# Design review: a minibinder against probable N-acetyltransferase 14

The surface that the binder covers on probable N-acetyltransferase 14, from saccharomyceta, consists mainly of a strand near the N terminus, the loop leading into it and a neighbouring helix. The strand offers backbone hydrogen bonds, while the helix mixes nonpolar side chains with polar and charged ones. The binder is a minibinder of 94 residues.

Target sequence: MAASSTSPITTRKARLDDATHVTHLGAHVFTVTYGHSLAAEELQAYLDEAYSVEAFTKDIVDPNKDLILAVNSEGIIVGFALLTRGSSEPCIAHLERYVELQRLYVSTAYQGYGVGKILAKQLEAMAREQGFKYMWLGVWEENHKAQKVYEKLCYELVGDRDFVVGGVVQTGLIMLKEL

Starting design: MKKRYVIRFESFEELREAVERLDEELRREFLEFLELIAPYVPKDAIEVILVYDEAIEFLTVSVETEENEYFFYYDAESEFGLALIEQLRRILGR

Here is the predicted structure of the unmutated complex.
């Protein structure tokens, strides 16, 4: 017997007129996740640069990227995910046919069962259709919730890297899944 | 071991009509889902695809337009998903 919510979650590709909503969602979720680790000025500087309408507009039109949205029955964007071709890290560079799960954000009001899994599985399906054998991602070493989510989705730790947020160097774990 | 099943339709209405020909239990459950998502299906759809992937245990209704693809998810146990696919293939001669 199958069950589903009374209000379906759909996914679709982002359009240019979604950029403002994606920006607001991304900035909010980023702030909730990382805000305690940054001074206010550093956080705002990073948001102005990386979570701007211009930045997401570039992602939407980039031929090497697929930005998909999760939308609730009221037409509200409740999550998004970004598939990125052509990126690499040293610990995976020896593999062939790999693609990055670059972003996976879910509205705090909708976190829990369902939306993140839907987005991740949709990106994996797209990656398989596009001919990729591996998907990789970076996740902040302090984001233990996301790490557990990816472990349940069968991603495995294979390395790490440094990344910069608001002028502050952080450690990202590199996780990998064979599709 | 785990398989992926795909059935293509020219429209959402073709999918709905095929589902109406299923055995009662399958019809009732999945037709209810189709009616739930129907208001959100783009009117300019050019292709509708029903996908069942045993590995992820979702039945997915994929709706393609010239500009986008829309995906609707039905959380299905493998027995239900397989039965649905098998009857639809039989009905459609595929």

Every binding verdict here comes from a computed assessment of a predicted structure, with nothing measured. Each variant makes one edit to the best design so far and is compared with that design.

## 1. F to W at position 71

Predicted affinity after F to W at position 71 stands far above that of the starting design. On the binder's fourth strand, F71 makes a backbone hydrogen bond with target T11 and rests against target Q122. W71 keeps both contacts and also lies against target T11, R12, K13 and M126. Nearby, binder E69 gains a backbone hydrogen bond with target K13, and binder Y73 settles against target Q122.

The larger ring probably fills the space between the target's strand and helix more completely. The edit is carried forward.

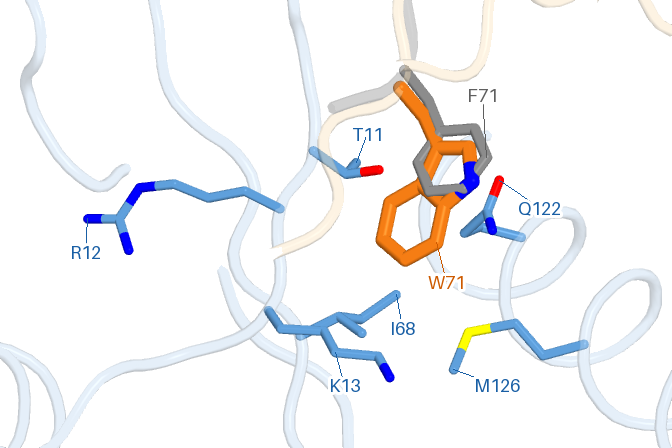
F to W at binder position 71, with the old side chain gray, the new one orange and target T11, R12, K13, I68, Q122 and M126 blue. These views use one predicted model apiece and draw its polar contacts as dashes; the discussion ignores those that don't recur across predictions.

## 2. Y to Q at position 70

Y to Q at position 70 is marked as a probable loss in modelled binding. Binder Y70, also on the fourth strand, lies against target R12, whereas Q70 only grazes target T10, T11 and R12. A flat ring likely gives the long arginine side chain a better resting surface than a flexible amide does. Y70 stays.

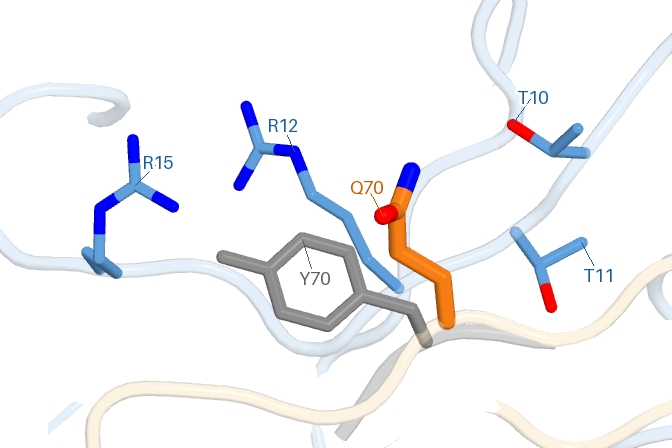
Y to Q at binder position 70, with target T10, T11, R12 and R15.

## 3. E to Y at position 57

In the computed comparison, E to Y at position 57 is predicted to weaken binding greatly. E57, on the binder's third strand, has no consistent contact with the target, and Y57 merely brushes target K121. Meanwhile, binder W71 loses its contact with target M126.

The bulky ring may shift the binder, or the lost negative charge may matter near the target's lysines, but the contacts do not settle the cause. The edit is dropped.

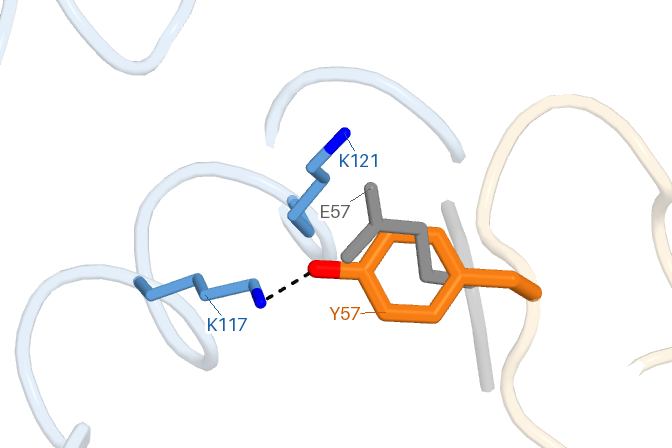
E to Y at binder position 57, with target K117 and K121.

## 4. W to T at position 71

The sequence containing W to T at position 71 is expected to bind far more loosely. W71 spans the target's strand and helix, from T11 to M126, while the T71 variant cannot be placed reliably on the target. Threonine suits strands in general, but is probably too small to bridge this gap. W71 stays.

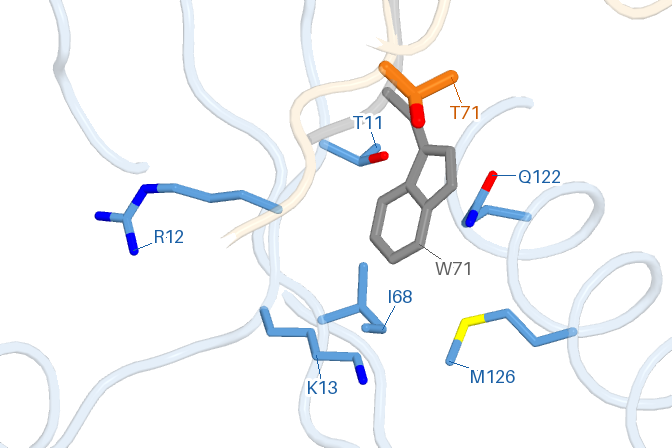
W to T at binder position 71, with target T11, R12, K13, I68, Q122 and M126.

## 5. D to W at position 53

For D to W at position 53, the computed verdict is strongly detrimental. D53, on the binder's second strand, forms a salt bridge with R128 on the target's helix. With W53, no dependable arrangement of the complex emerges. Losing the charge pair is a plausible cause, and the added bulk may contribute. D53 is retained.

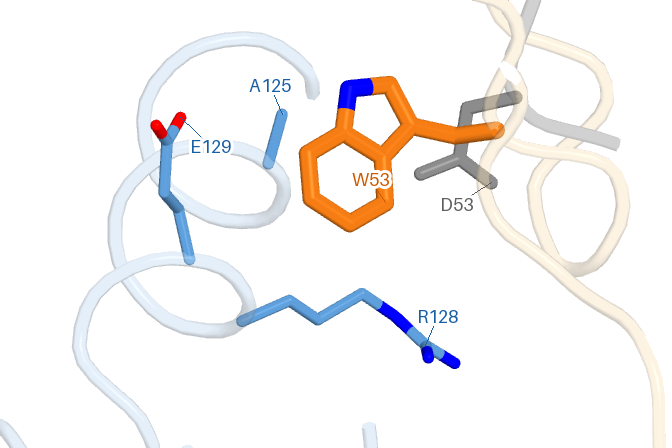
D to W at binder position 53, with target A125, R128 and E129.

## 6. N to D at position 68

Predicted affinity after N to D at position 68 falls far below that of the best design so far. From a binder loop, N68 hydrogen bonds to the backbone of target K13 and leans on that residue. The position of the D68 variant on the target is uncertain.

Aspartate has nearly the shape of asparagine, but its charged side chain cannot donate a hydrogen bond. The amide therefore seems to matter more here than an acid near the target's basic residues. N68 stays.

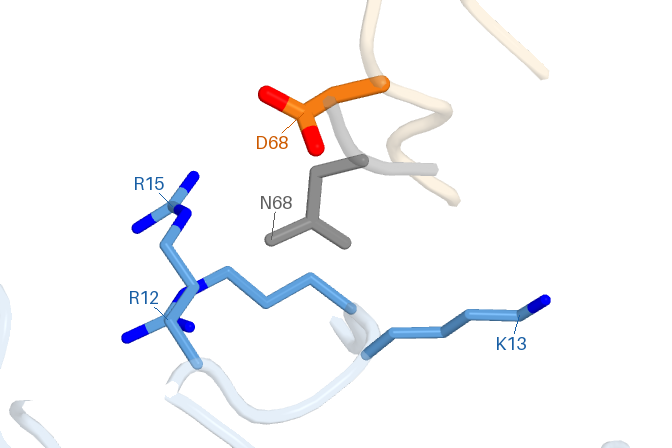
N to D at binder position 68, with target R12, K13 and R15.

## 7. W to L at position 71

W to L at position 71 is flagged by the prediction as probably a much worse binder. In place of the broad contact of W71 with target T11, R12, K13, Q122 and M126, there is no trustworthy bound structure. Leucine is hydrophobic but shorter and not flat, which suggests that nonpolar character alone does not satisfy this site. The edit is set aside.

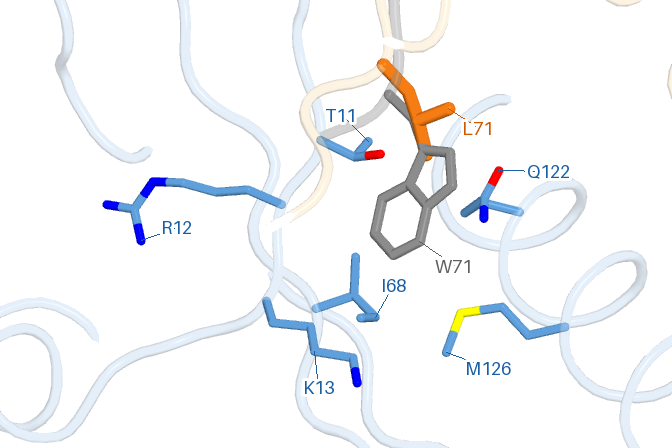
W to L at binder position 71, with target T11, R12, K13, I68, Q122 and M126.

## 8. F to L at position 58

The calculation predicts that F to L at position 58 weakens binding sharply. F58, on the binder's third strand, sits against I118 of the target's helix, whereas the L58 variant finds no convincing placement. The reach and broad face of the ring may be needed to meet the helix. F58 is kept.

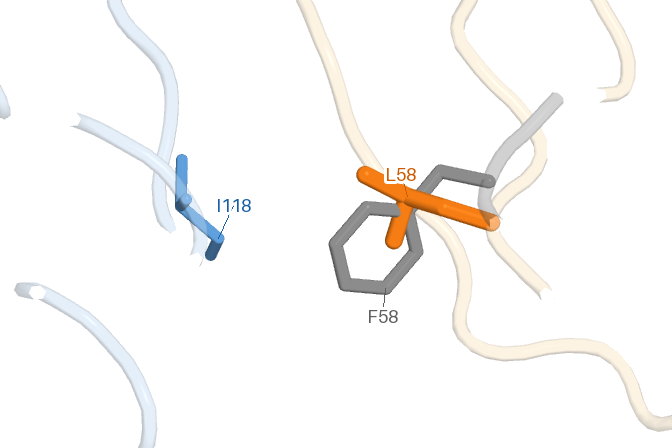
F to L at binder position 58, with target I118.

## 9. Y to D at position 70

With Y to D at position 70, the sequence is modelled as binding much less tightly. The ring that lies along target R12 is gone, and the complex is too uncertain to show new contacts. Although aspartate could in principle pair with arginine, this result and the glutamine variant both suggest that R12 is better served by an aromatic surface. Y70 remains.

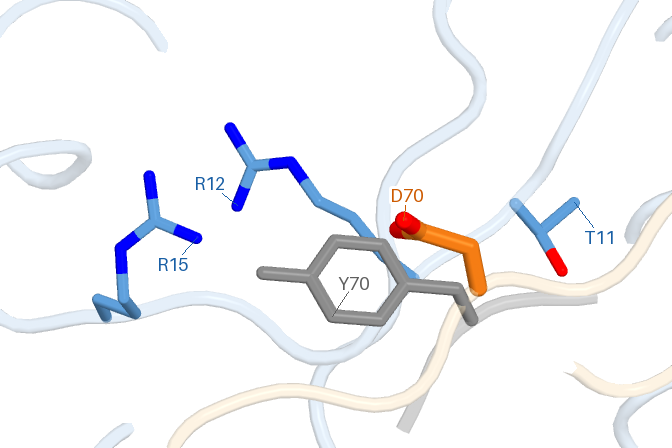
Y to D at binder position 70, with target T11, R12 and R15.

## 10. D to H at position 53

The predicted effect of D to H at position 53 is heavily detrimental. H53 touches target A125 instead of forming the salt bridge with target R128. Binder F58 gains contact with target K121, and binder D75 gains salt bridges with target K117 and K121. However, binder Y40 loses its hydrogen bond to the backbone of target S73, and target K13 loses both its packing with binder N68 and its backbone bond with binder E69.

The gains along the helix apparently do not repay these losses. Both replacements at position 53 point to a need for the acid, and D53 stays.

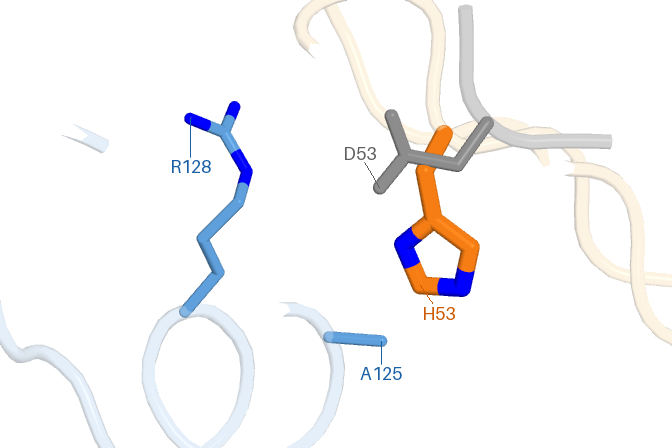
D to H at binder position 53, with target A125 and R128.

## 11. E to V at position 69

Predicted affinity after E to V at position 69 stands above that of the best design so far. On the binder's fourth strand, E69 has both a backbone hydrogen bond and a salt bridge with target K13, and V69 keeps only the backbone bond. In a binder loop, A55 gains contact with target R128 and I56 with target E124.

Valine favors strand geometry and may steady the pairing, while an exposed salt bridge is often worth little. The edit is carried forward alongside W71.

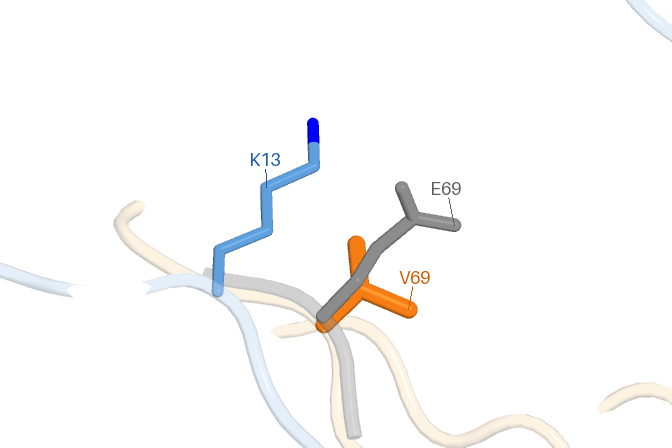
E to V at binder position 69, with target K13.

## 12. F to L at position 33

F to L at position 33 is rated a probable large loss in computed binding. Neither side chain, on the binder's second helix, keeps a regular contact with the target, although binder A55 loses touch with target R128. Direct contacts do not explain a drop of this size. F33 may support the binder's own fold, and it is retained.

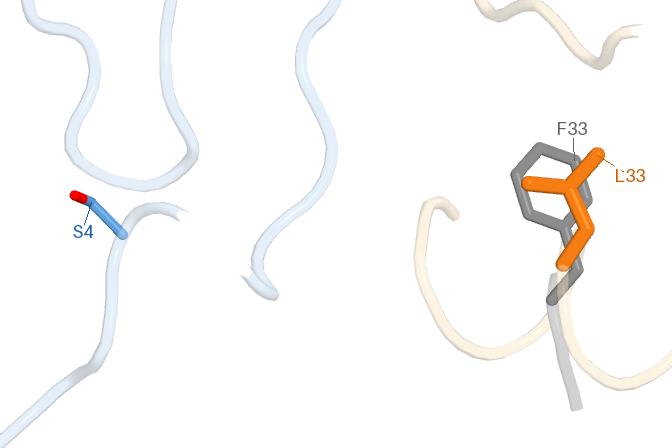
F to L at binder position 33, with target S4.

## 13. E to D at position 32

In the computed comparison, E to D at position 32 is predicted to leave binding about the same. E32, also on the second helix, just reaches target S4, and the shorter D32 has no lasting target contact. The charge is preserved, and so faint a contact probably contributes little. The best design so far keeps E32.

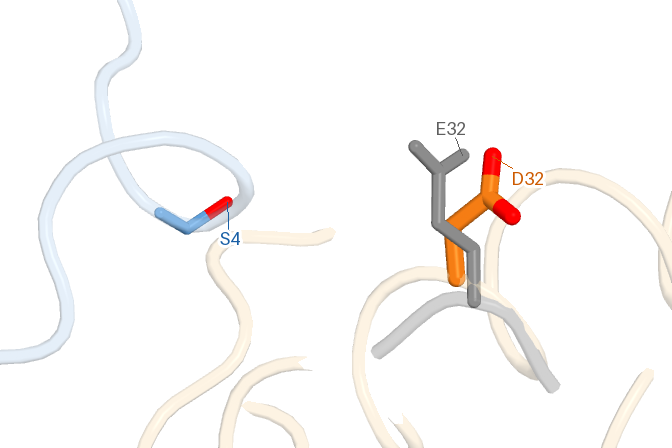
E to D at binder position 32, with target S4.

## 14. W to F at position 71

The sequence containing W to F at position 71 is expected to bind far more loosely. Restoring the starting residue preserves the backbone bond with target T11 and the contact with target Q122, but gives up packing against target T11, R12, K13 and M126. Binder I37 gains contact with target P8, while binder A55 and I56 lose target R128 and E124, respectively.

Even with V69 present, a single ring seems too small for this site. W71 stays.

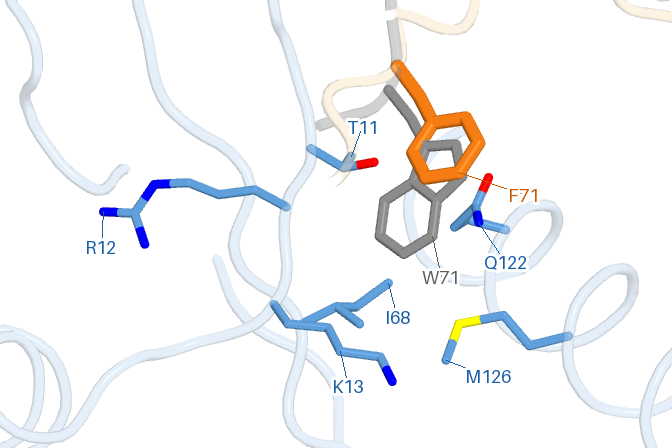
W to F at binder position 71, with target T11, R12, K13, I68, Q122 and M126.

## 15. Y to S at position 73

For Y to S at position 73, the computed verdict is strongly beneficial. Y73, on the binder's fourth strand, hydrogen bonds to target T11 and Q122 and presses against both of them and target I118. S73 only skims target I118 and Q122.

The surrounding contacts rearrange. Binder F58 moves from target I118 to Q122, binder Y70 adds target T10, and binder I56 stops resting on target K121. Binder R4 gains contact with target R128 while losing its salt bridge to target E129.

One reading is that tyrosine, despite its own contacts, keeps its neighbours from seating well, though the contacts alone do not establish this. The edit is carried forward.

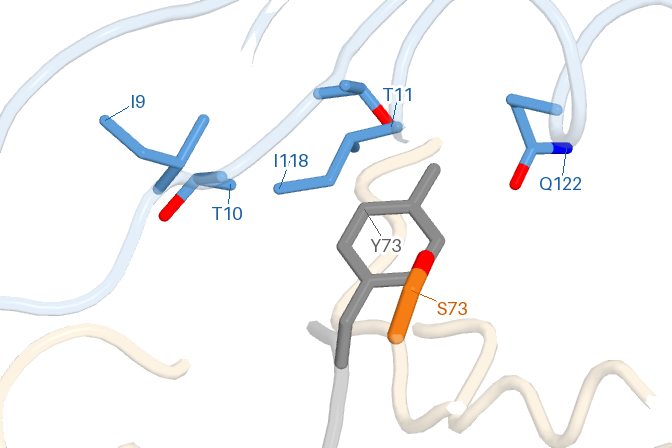
Y to S at binder position 73, with target I9, T10, T11, I118 and Q122.

## 16. F to T at position 72

Predicted affinity after F to T at position 72 is roughly level with that of the best design so far. On the binder's fourth strand, F72 rests against target T10, whereas T72 hydrogen bonds to it. Binder V69 also loses its backbone bond with target K13. The new polar contact may approximately offset these losses. F72 is kept.

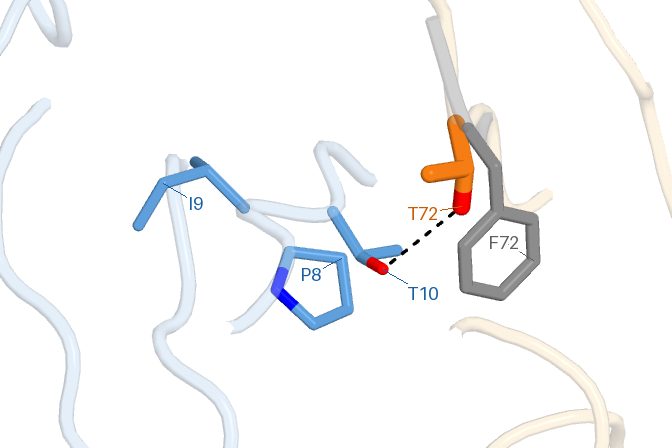
F to T at binder position 72, with target P8, I9 and T10.

## The final design and what the target wants

The overall best design combines F to W at position 71, E to V at position 69 and Y to S at position 73. It is predicted to bind far better than the start, and its interface is modelled with confidence.

Final design: MKKRYVIRFESFEELREAVERLDEELRREFLEFLELIAPYVPKDAIEVILVYDEAIEFLTVSVETEENVYWFSYDAESEFGLALIEQLRRILGR

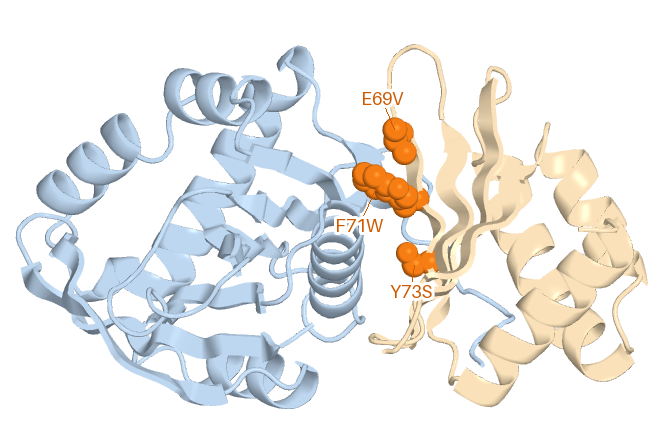
The whole final complex, with the target pale blue, the binder pale orange and the side chains that differ from the start as orange spheres.

The predictions favor a binder strand that pairs its backbone with target T11 and K13 and places tryptophan at position 71, reaching target I68, Q122 and M126. Around it, they favor an amide at binder position 68 for the backbone of target K13, a strand-forming valine at 69, an aromatic ring at 70 against target R12, and a small serine at 73. Binder position 72 accepts either phenylalanine or threonine. Along the target's helix, the preferred partners are an aromatic ring at binder position 58, against target K121 and Q122, and an acid at binder position 53, paired with target R128.

The predictions argue against smaller side chains at binder positions 58, 70 and 71, aspartate at 68 and loss of the acid at 53. They also disfavor leucine at 33 and tyrosine at 57, so a position with little direct contact is not necessarily free to change. Although this surface is rich in lysine and arginine, the modelled results suggest securing backbone pairing and side-chain fit before adding more charge pairs.